Nanobody designs against a bacterial DUF971 domain-containing protein

The target is a bacterial DUF971 domain-containing protein: MSSSSPKVIHRKDPARIAIDWDDGHSTSYTAAELRRLCPCANCVSETTGRRMLDPSSVSDDLEQQDLRLVGNYAIALRFSDGHETGIFPFPYLRKNDPQGT

The starting nanobody, numbered sequentially like the target, is: EVQLVESGGGLVQPGGSLRLSCTTSTSYYGLEKMGWYRQAPGKQRELVASITSDGSIKYADSMKGRFTISRDNARNTVFLEMNNLTTEDTAVYYCNALRGLSTTLRIRYWGQGTQVTVSS

The predicted pose of the binder on its target:
Amino acid sequence: MSSSSPKVIHRKDPARIAIDWDDGHSTSYTAAELRRLCPCANCVSETTGRRMLDPSSVSDDLEQQDLRLVGNYAIALRFSDGHETGIFPFPYLRKNDPQGT
Amino acid sequence: EVQLVESGGGLVQPGGSLRLSCTTSTSYYGLEKMGWYRQAPGKQRELVASITSDGSIKYADSMKGRFTISRDNARNTVFLEMNNLTTEDTAVYYCNALRGLSTTLRIRYWGQGTQVTVSS
């Protein structure tokens, strides 16, 4: 069965990240949306699972400054607010698509 | 991080010519392909021409040999020469570069675009 794997990541605008998936679906995030979704231990409690990051503290003008592949399963992002501990697995990016589907 | 800067767009009369340039902020090394797309108002973005790192070239059928893509590797620059322009060539033209991250995953970088307007 074909898995929902990313095929192309589009870098049009440092404030956005767009992904075309191998099943034809497309996902688009603003950098701010991804920052608010960051799953790292500084943003989400490892013991309770609650989000500790205040979403209103994230600027809507946030930019993604660096993107690198982590293994074959995730991307790591550095944001213009200096946050660099975010590792975003591809299934997580697919599941949390603000446009659905 | 690859940045692309387009230039050379503008207003031209039908039958005229324009030369677009696209310069990368990094070396050509590591880029799999560069090219040009265009988008007219209300239409989807479409391929115009592309050139791979080894020099293979592709043109969209609708260009009918009027457009020529070329490159200057020393200046990290790709050109699009557009001849015999018609009003149907009016669009924003985007430079584009493709970089492999893995065997199955690519990053596609886009420039901000340059307007080409063909009008008498």
């Amino acid at each position: 069965m074909s898995s929902s794997s990313p095929k192309v990541i589009h870098r049009k605008d440092p404030a956005r990240i767009a992904i075309d998936w191998d099943d034809g679906h497309s996902t688009s995030y603003t950098a701010a949306e991804l920052r608010r979704l960051c799953p790292c231990a500084n943003c989400v409690s490892e013991t309770t699972g609650r989000r500790m990051l205040d979403p209103s503290s994230v600027s809507d003008d946030l930019e993604q400054q660096d993107l690198r592949l982590v293994g074959n399963y995730a991307i790591a992002l550095r944001f213009s607010d200096g946050h660099e501990t975010g590792i975003f697995p591809f299934p997580y990016l697919r599941k949390n698509d603000p446009q659905g589907t | 991080e690859v940045q692309l800067v387009e230039s050379g767009g503008g207003l031209v009369q039908p039958g005229g010519s324009l030369r677009l340039s696209c310069t990368t902020s990094t070396s050509y090394y590591g880029l799999e392909k560069m090219g040009w797309y265009r988008q007219a108002p209300g239409k989807q973005r479409e391929l115009v021409a592309s050139i791979t790192s080894d020099g293979s070239i592709k043109y969209a059928d609708s260009m009918k040999g009027r457009f020529t893509i070329s490159r200057d590797n020393a200046r990290n620059t790709v050109f699009l020469e557009m001849n015999n322009l018609t009003t149907e060539d009016t669009a924003v033209y985007y430079c584009n570069a493709l970089r492999g991250l893995s065997t199955t995953l690519r990053i596609r970088y886009w420039g901000q675009g340059t307007q080409v307007t063909v009008s008498s």

All structures and outcomes here are computed predictions, and none is a laboratory measurement.

1. The first design combines p.Ser102Tyr and p.Tyr109Arg in CDR3, and predicted binding is much weaker. Originally, Ser102 grazes target Leu69 and Tyr109 rests against target Arg11. The mutant has no reliable pose, so its contacts cannot be read. Placing one arginine beside another is a plausible problem, though the bulk added at 102 may also matter.

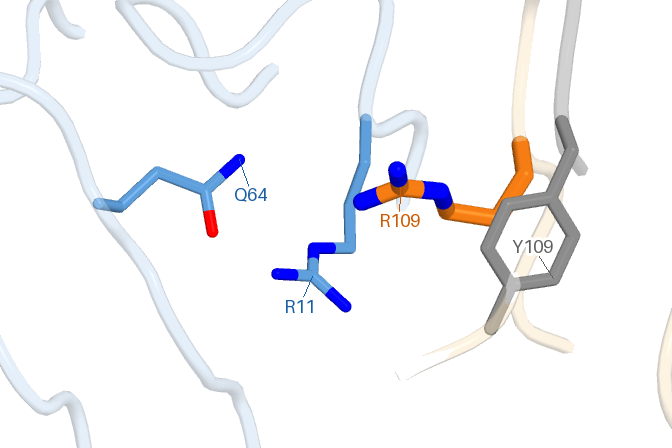
The p.Tyr109Arg site with target Arg11 and Gln64, with the old side chain in gray, the new one in orange and target residues in blue. Here and below, any dashes link polar atoms that lie close in one sampled model; the text follows the consensus of the predictions, so the two can differ.

2. With p.Ile107Leu and p.Tyr109Gly, predicted affinity decreases sharply. Both original side chains lie against target Arg11, and the model cannot confidently place the mutant. Glycine removes the ring and loosens the backbone, while leucine shifts the branch point; either could spoil the fit around that arginine.

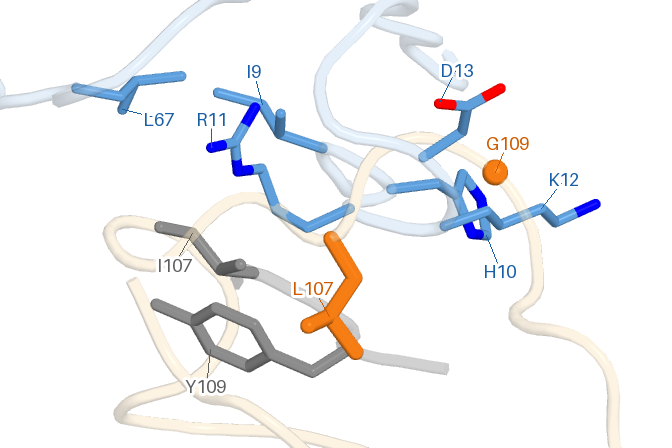
The p.Ile107Leu and p.Tyr109Gly sites overlaid on the earlier pose, with target Ile9, Arg11 and Leu67.

3. Pairing p.Leu101Thr with p.Tyr109Arg is predicted to destabilize the complex greatly, and no dependable pose emerges. Threonine offers less nonpolar surface than the leucine that meets target Leu69. Arg109 appears again with a different partner, which strengthens the suspicion against it without isolating it.

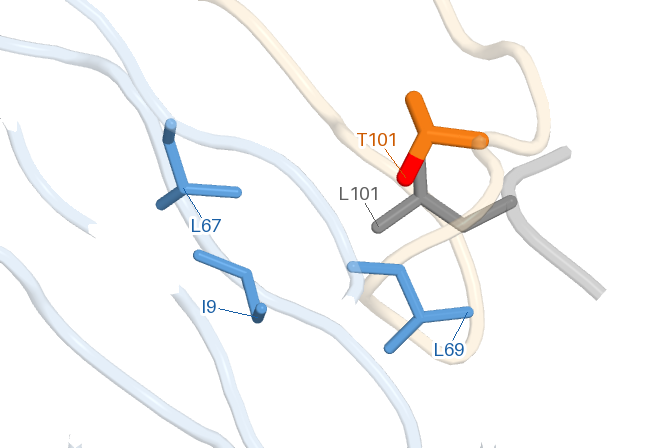
The p.Leu101Thr site overlaid on the earlier pose, with target Ile9, Leu67 and Leu69.

4. Introducing p.Leu105Asp and p.Ile107Gln makes predicted binding far weaker. Leu105 normally nestles against target Pro6, Lys7 and Ile9, and Ile107 against Arg11. The new arrangement is uncertain, but polar groups probably pay a desolvation cost where the hydrocarbon side chains fitted, even with a target lysine nearby.

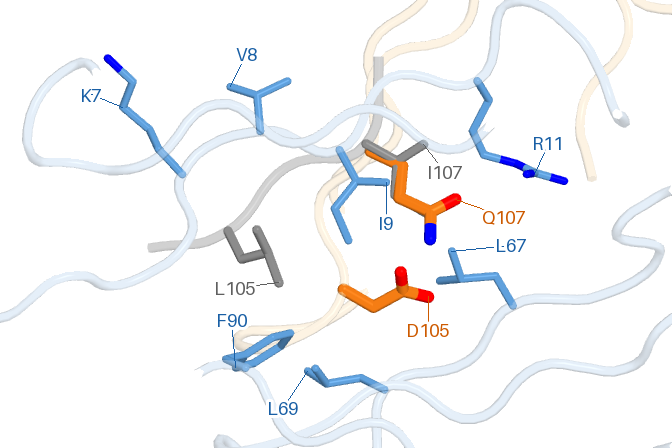
The p.Leu105Asp and p.Ile107Gln sites overlaid on the earlier pose, with target Lys7, Ile9 and Arg11.

5. This design carries p.Leu101Phe, p.Arg106Asp and p.Arg108Trp, and predicted affinity falls steeply. In the running best, Arg106 makes main-chain hydrogen bonds with target Lys7 and Ile9, and Arg108 with Ile9 and Arg11, pairing CDR3 with the target strand. Aspartate is a poor strand former, and either new ring could crowd the interface, but without a trustworthy pose the cause stays open.

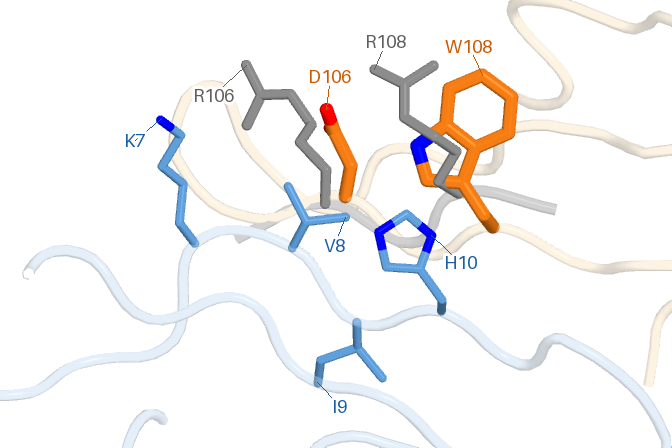
The p.Arg108Trp and p.Arg106Asp sites with target Lys7, Val8, Ile9 and His10.

6. Together, p.Asp54Asn in CDR2 and p.Gly100Ala and p.Arg108Leu in CDR3 are predicted to stabilize the complex, and this becomes the running best. Positions 54 and 100 have no persistent target contact before or after. Leu108 keeps the main-chain bonds to target Ile9 and Arg11 but loses arginine's packing on His10. The contacts do not explain the gain; less positive charge beside a basic strand, or a stiffer loop, might contribute.

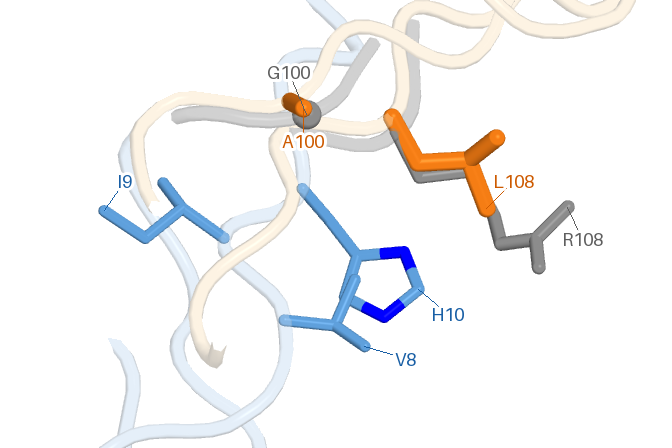
The p.Arg108Leu and p.Gly100Ala sites with target Val8, Ile9 and His10.

7. After p.Leu105Asn and p.Ile107Pro, predicted binding is much weaker, with no convincing pose. In the running best, Leu105 covers target Pro6, Lys7 and Ile9, while Ile107 touches Ile9, Arg11 and Leu67. Asparagine gives up nonpolar surface, and proline probably distorts the paired strand.

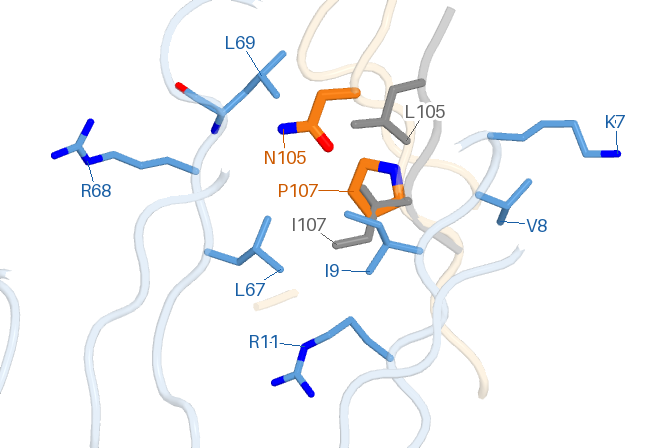
The p.Leu105Asn and p.Ile107Pro sites overlaid on the earlier pose, with target Lys7, Ile9, Arg11 and Leu67.

8. Two CDR1 mutations, p.Tyr28Arg and p.Met34Arg, increase predicted affinity, and both are carried forward. Tyr28 has no lasting contact, whereas Arg28 forms a salt bridge with target Asp66. Position 34 stays out of contact. The new ion pair is the likeliest explanation, although the two mutations are not tested separately.

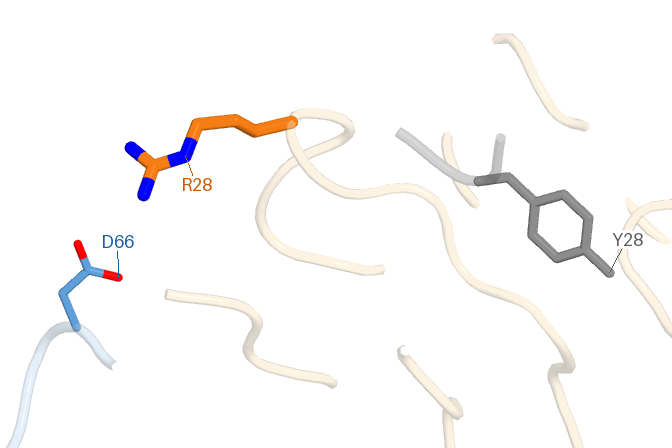
The p.Tyr28Arg site with target Asp66, the old binder overlaid on the new pose.

9. The combination of p.Arg28Leu and p.Ser102Thr is predicted to destabilize the complex. Leucine cannot maintain the salt bridge to target Asp66, while Thr102 brushes target Leu69 much as serine does. That points to the lost charge pair as the probable cost.

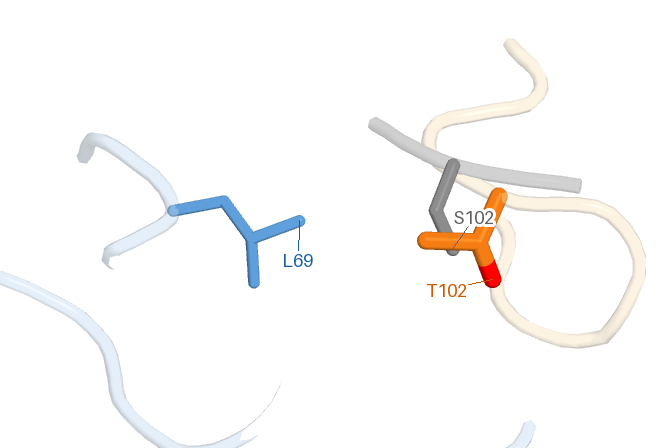
The p.Ser102Thr site with target Leu69.

10. With p.Arg28His, p.Arg106Tyr and p.Leu108Asp, predicted affinity drops substantially. His28, shorter and mostly neutral, loses target Asp66. Tyr106 and Asp108 preserve their main-chain bonds, and Asp108 adds a hydrogen bond and packing with target His10. However, framework Trp110 loses its backbone bond to target Arg11, so the new contacts apparently cannot offset losses at two other sites.

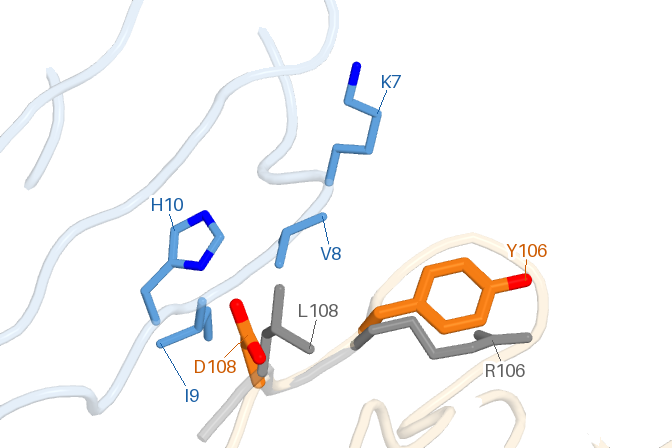
The p.Leu108Asp and p.Arg106Tyr sites with target Lys7, Val8, Ile9 and His10.

11. Adding p.Gly30Lys in CDR1 and p.Ser53Glu in CDR2 gives stronger predicted binding and a new running best. Neither position touches the target consistently, before or after. Elsewhere, binder Tyr29 gains packing on target Asp66 and Leu101 on target Leu67, while Arg28 comes near the like-charged target Arg78. The benefit may be indirect, through a shift in how the loops sit.

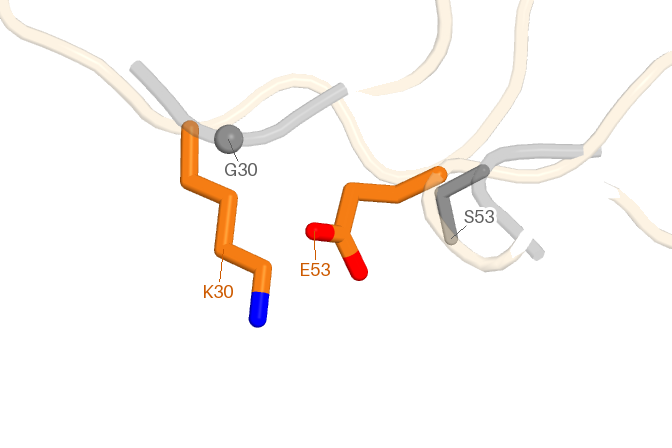
The p.Gly30Lys and p.Ser53Glu sites, with no target residue close enough to draw.

12. The CDR3 mutations p.Arg99Val, p.Leu105Arg and p.Arg106Phe are predicted to destabilize the complex severely, leaving its geometry unresolved. Valine cannot supply Arg99's side-chain hydrogen bond to the backbone of target Leu67. Arg105 would bring charge to the patch that leucine occupies, against target Pro6, Lys7, Ile9 and Phe90. Phe106 could in principle keep the main-chain bonds, but the individual effects are inseparable.

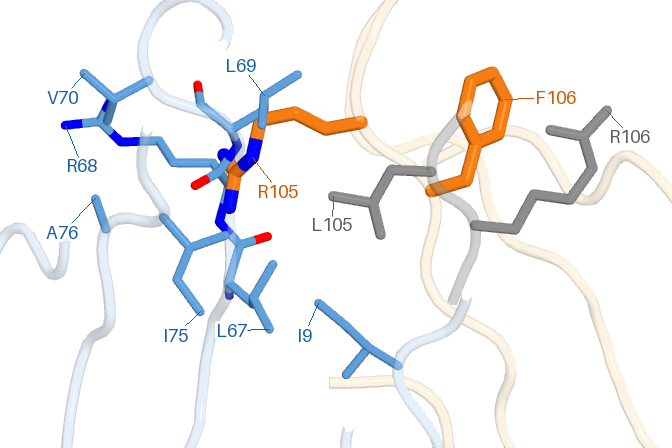
The p.Leu105Arg and p.Arg106Phe sites overlaid on the earlier pose, with target Ile9, Leu67 and Leu69.

13. For p.Leu101Val with p.Leu105Phe, predicted binding is far weaker and no pose is well supported. Both replacements are hydrophobic, so shape seems to matter too. Valine may fall short of target Leu67 and Leu69, and phenylalanine may fit poorly between target Ile9 and Phe90.

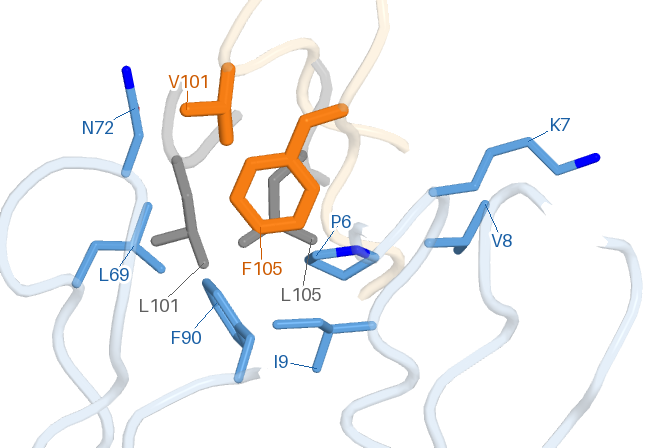
The p.Leu105Phe and p.Leu101Val sites with target Pro6, Ile9, Leu69 and Phe90.

14. Combining p.Ser102Asn and p.Arg106Gln leaves predicted affinity essentially unchanged, and the running best stands. Asn102 goes beyond serine's glancing contact, packing on target Leu69 and hydrogen bonding to Asn72. Gln106 retains the main-chain bonds to target Lys7 and Ile9 and adds contact with Val8. Both positions appear to allow some variation, but the extra contacts bring no net predicted gain.

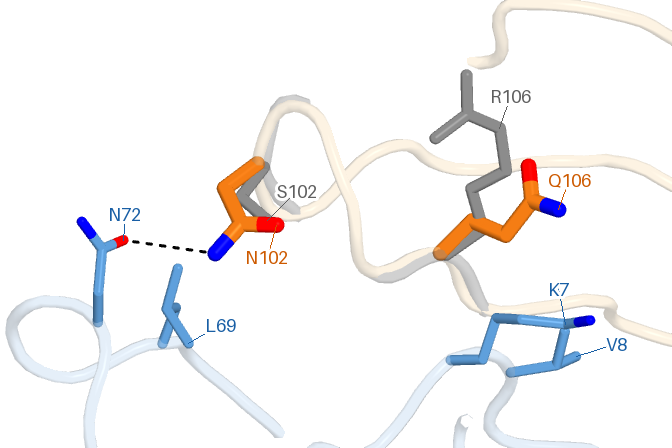
The p.Arg106Gln and p.Ser102Asn sites with target Lys7, Val8, Leu69 and Asn72.

15. With p.Tyr29Arg and p.Thr104Pro, predicted affinity decreases greatly. Tyr29 both packs on and hydrogen bonds to target Asp66; Arg29 does neither, despite its complementary charge. Binder Arg28 also loses its salt bridge, and Glu1 its contact with target Gln65. Pro104 keeps a faint touch on target Lys7 but not Pro6. Disruption around Asp66 is a likely cause, though proline could also reshape CDR3.

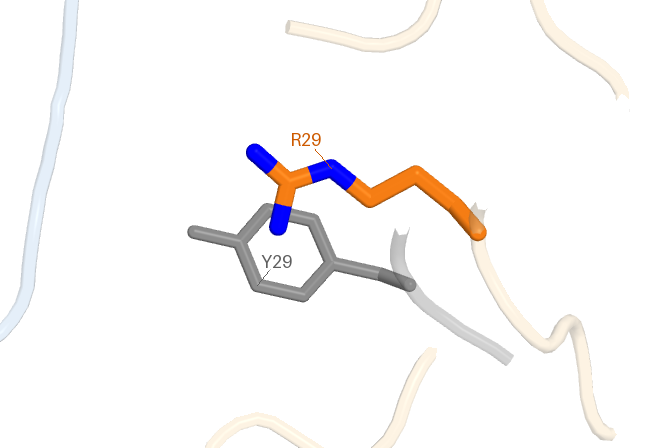
The p.Tyr29Arg site, the old binder overlaid on the new pose, with no target residue close enough to draw.

16. Making p.Arg28Leu alongside p.Tyr109Arg is predicted to destabilize the complex strongly. Leu28 loses the salt bridge to target Asp66, and Tyr29 loses its hold on the same residue. Arg109 still lies against target Arg11, now with like charges close together. The decline exceeds that of design 9, which also carries Leu28, consistent with added repulsion at 109, although the backgrounds differ.

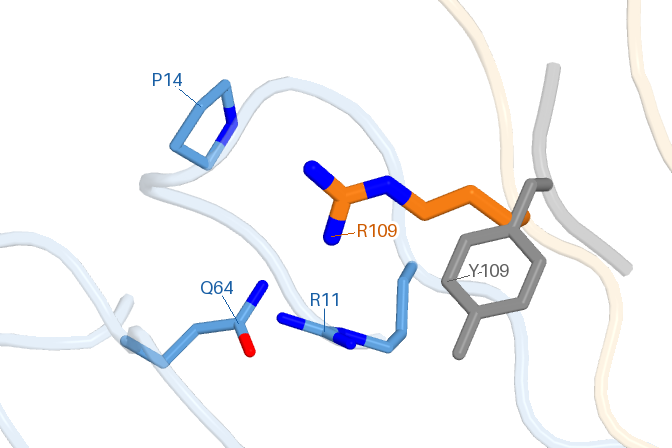
The p.Tyr109Arg site with target Arg11, Pro14 and Gln64.

The best overall is design 11, which accumulates p.Tyr28Arg, p.Gly30Lys, p.Met34Arg, p.Ser53Glu, p.Asp54Asn, p.Gly100Ala and p.Arg108Leu. Its predicted binding is much stronger than that of the starting nanobody, although confidence in the interface is only moderate.

Its sequence is: EVQLVESGGGLVQPGGSLRLSCTTSTSRYKLEKRGWYRQAPGKQRELVASITENGSIKYADSMKGRFTISRDNARNTVFLEMNNLTTEDTAVYYCNALRALSTTLRILYWGQGTQVTVSS

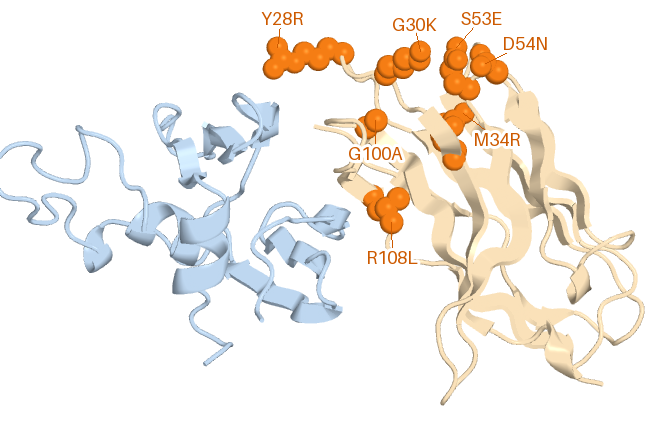
The whole final complex, with the target in pale blue, the binder in pale orange and side chains that differ from the start as orange spheres.

The predictions favor a binder that pairs with the target strand from Lys7 to Arg11, using the main chain of positions 106, 108 and 110. Side chains there have some latitude: arginine or glutamine suits 106, and Leu108 lies against target Val8, while Trp110 engages target His10 and Lys12. Aliphatic side chains of the right shape are preferred nearby, with Leu101 on target Leu67 and Leu69, Leu105 on Pro6, Lys7, Ile9 and Phe90, and Ile107 on Ile9, Arg11 and Leu67. Tyr109 supplies an uncharged ring against target Arg11. On the neighboring strand, the models favor Arg28 and Tyr29 together at target Asp66, with Arg99 bonding to the backbone of target Leu67.

The predictions argue against polar or resized side chains at 101 and 105, proline within the paired strand, arginine or glycine at 109, and giving up the Asp66 contacts. Because every mutation comes with at least one other, these preferences remain inferences from combinations.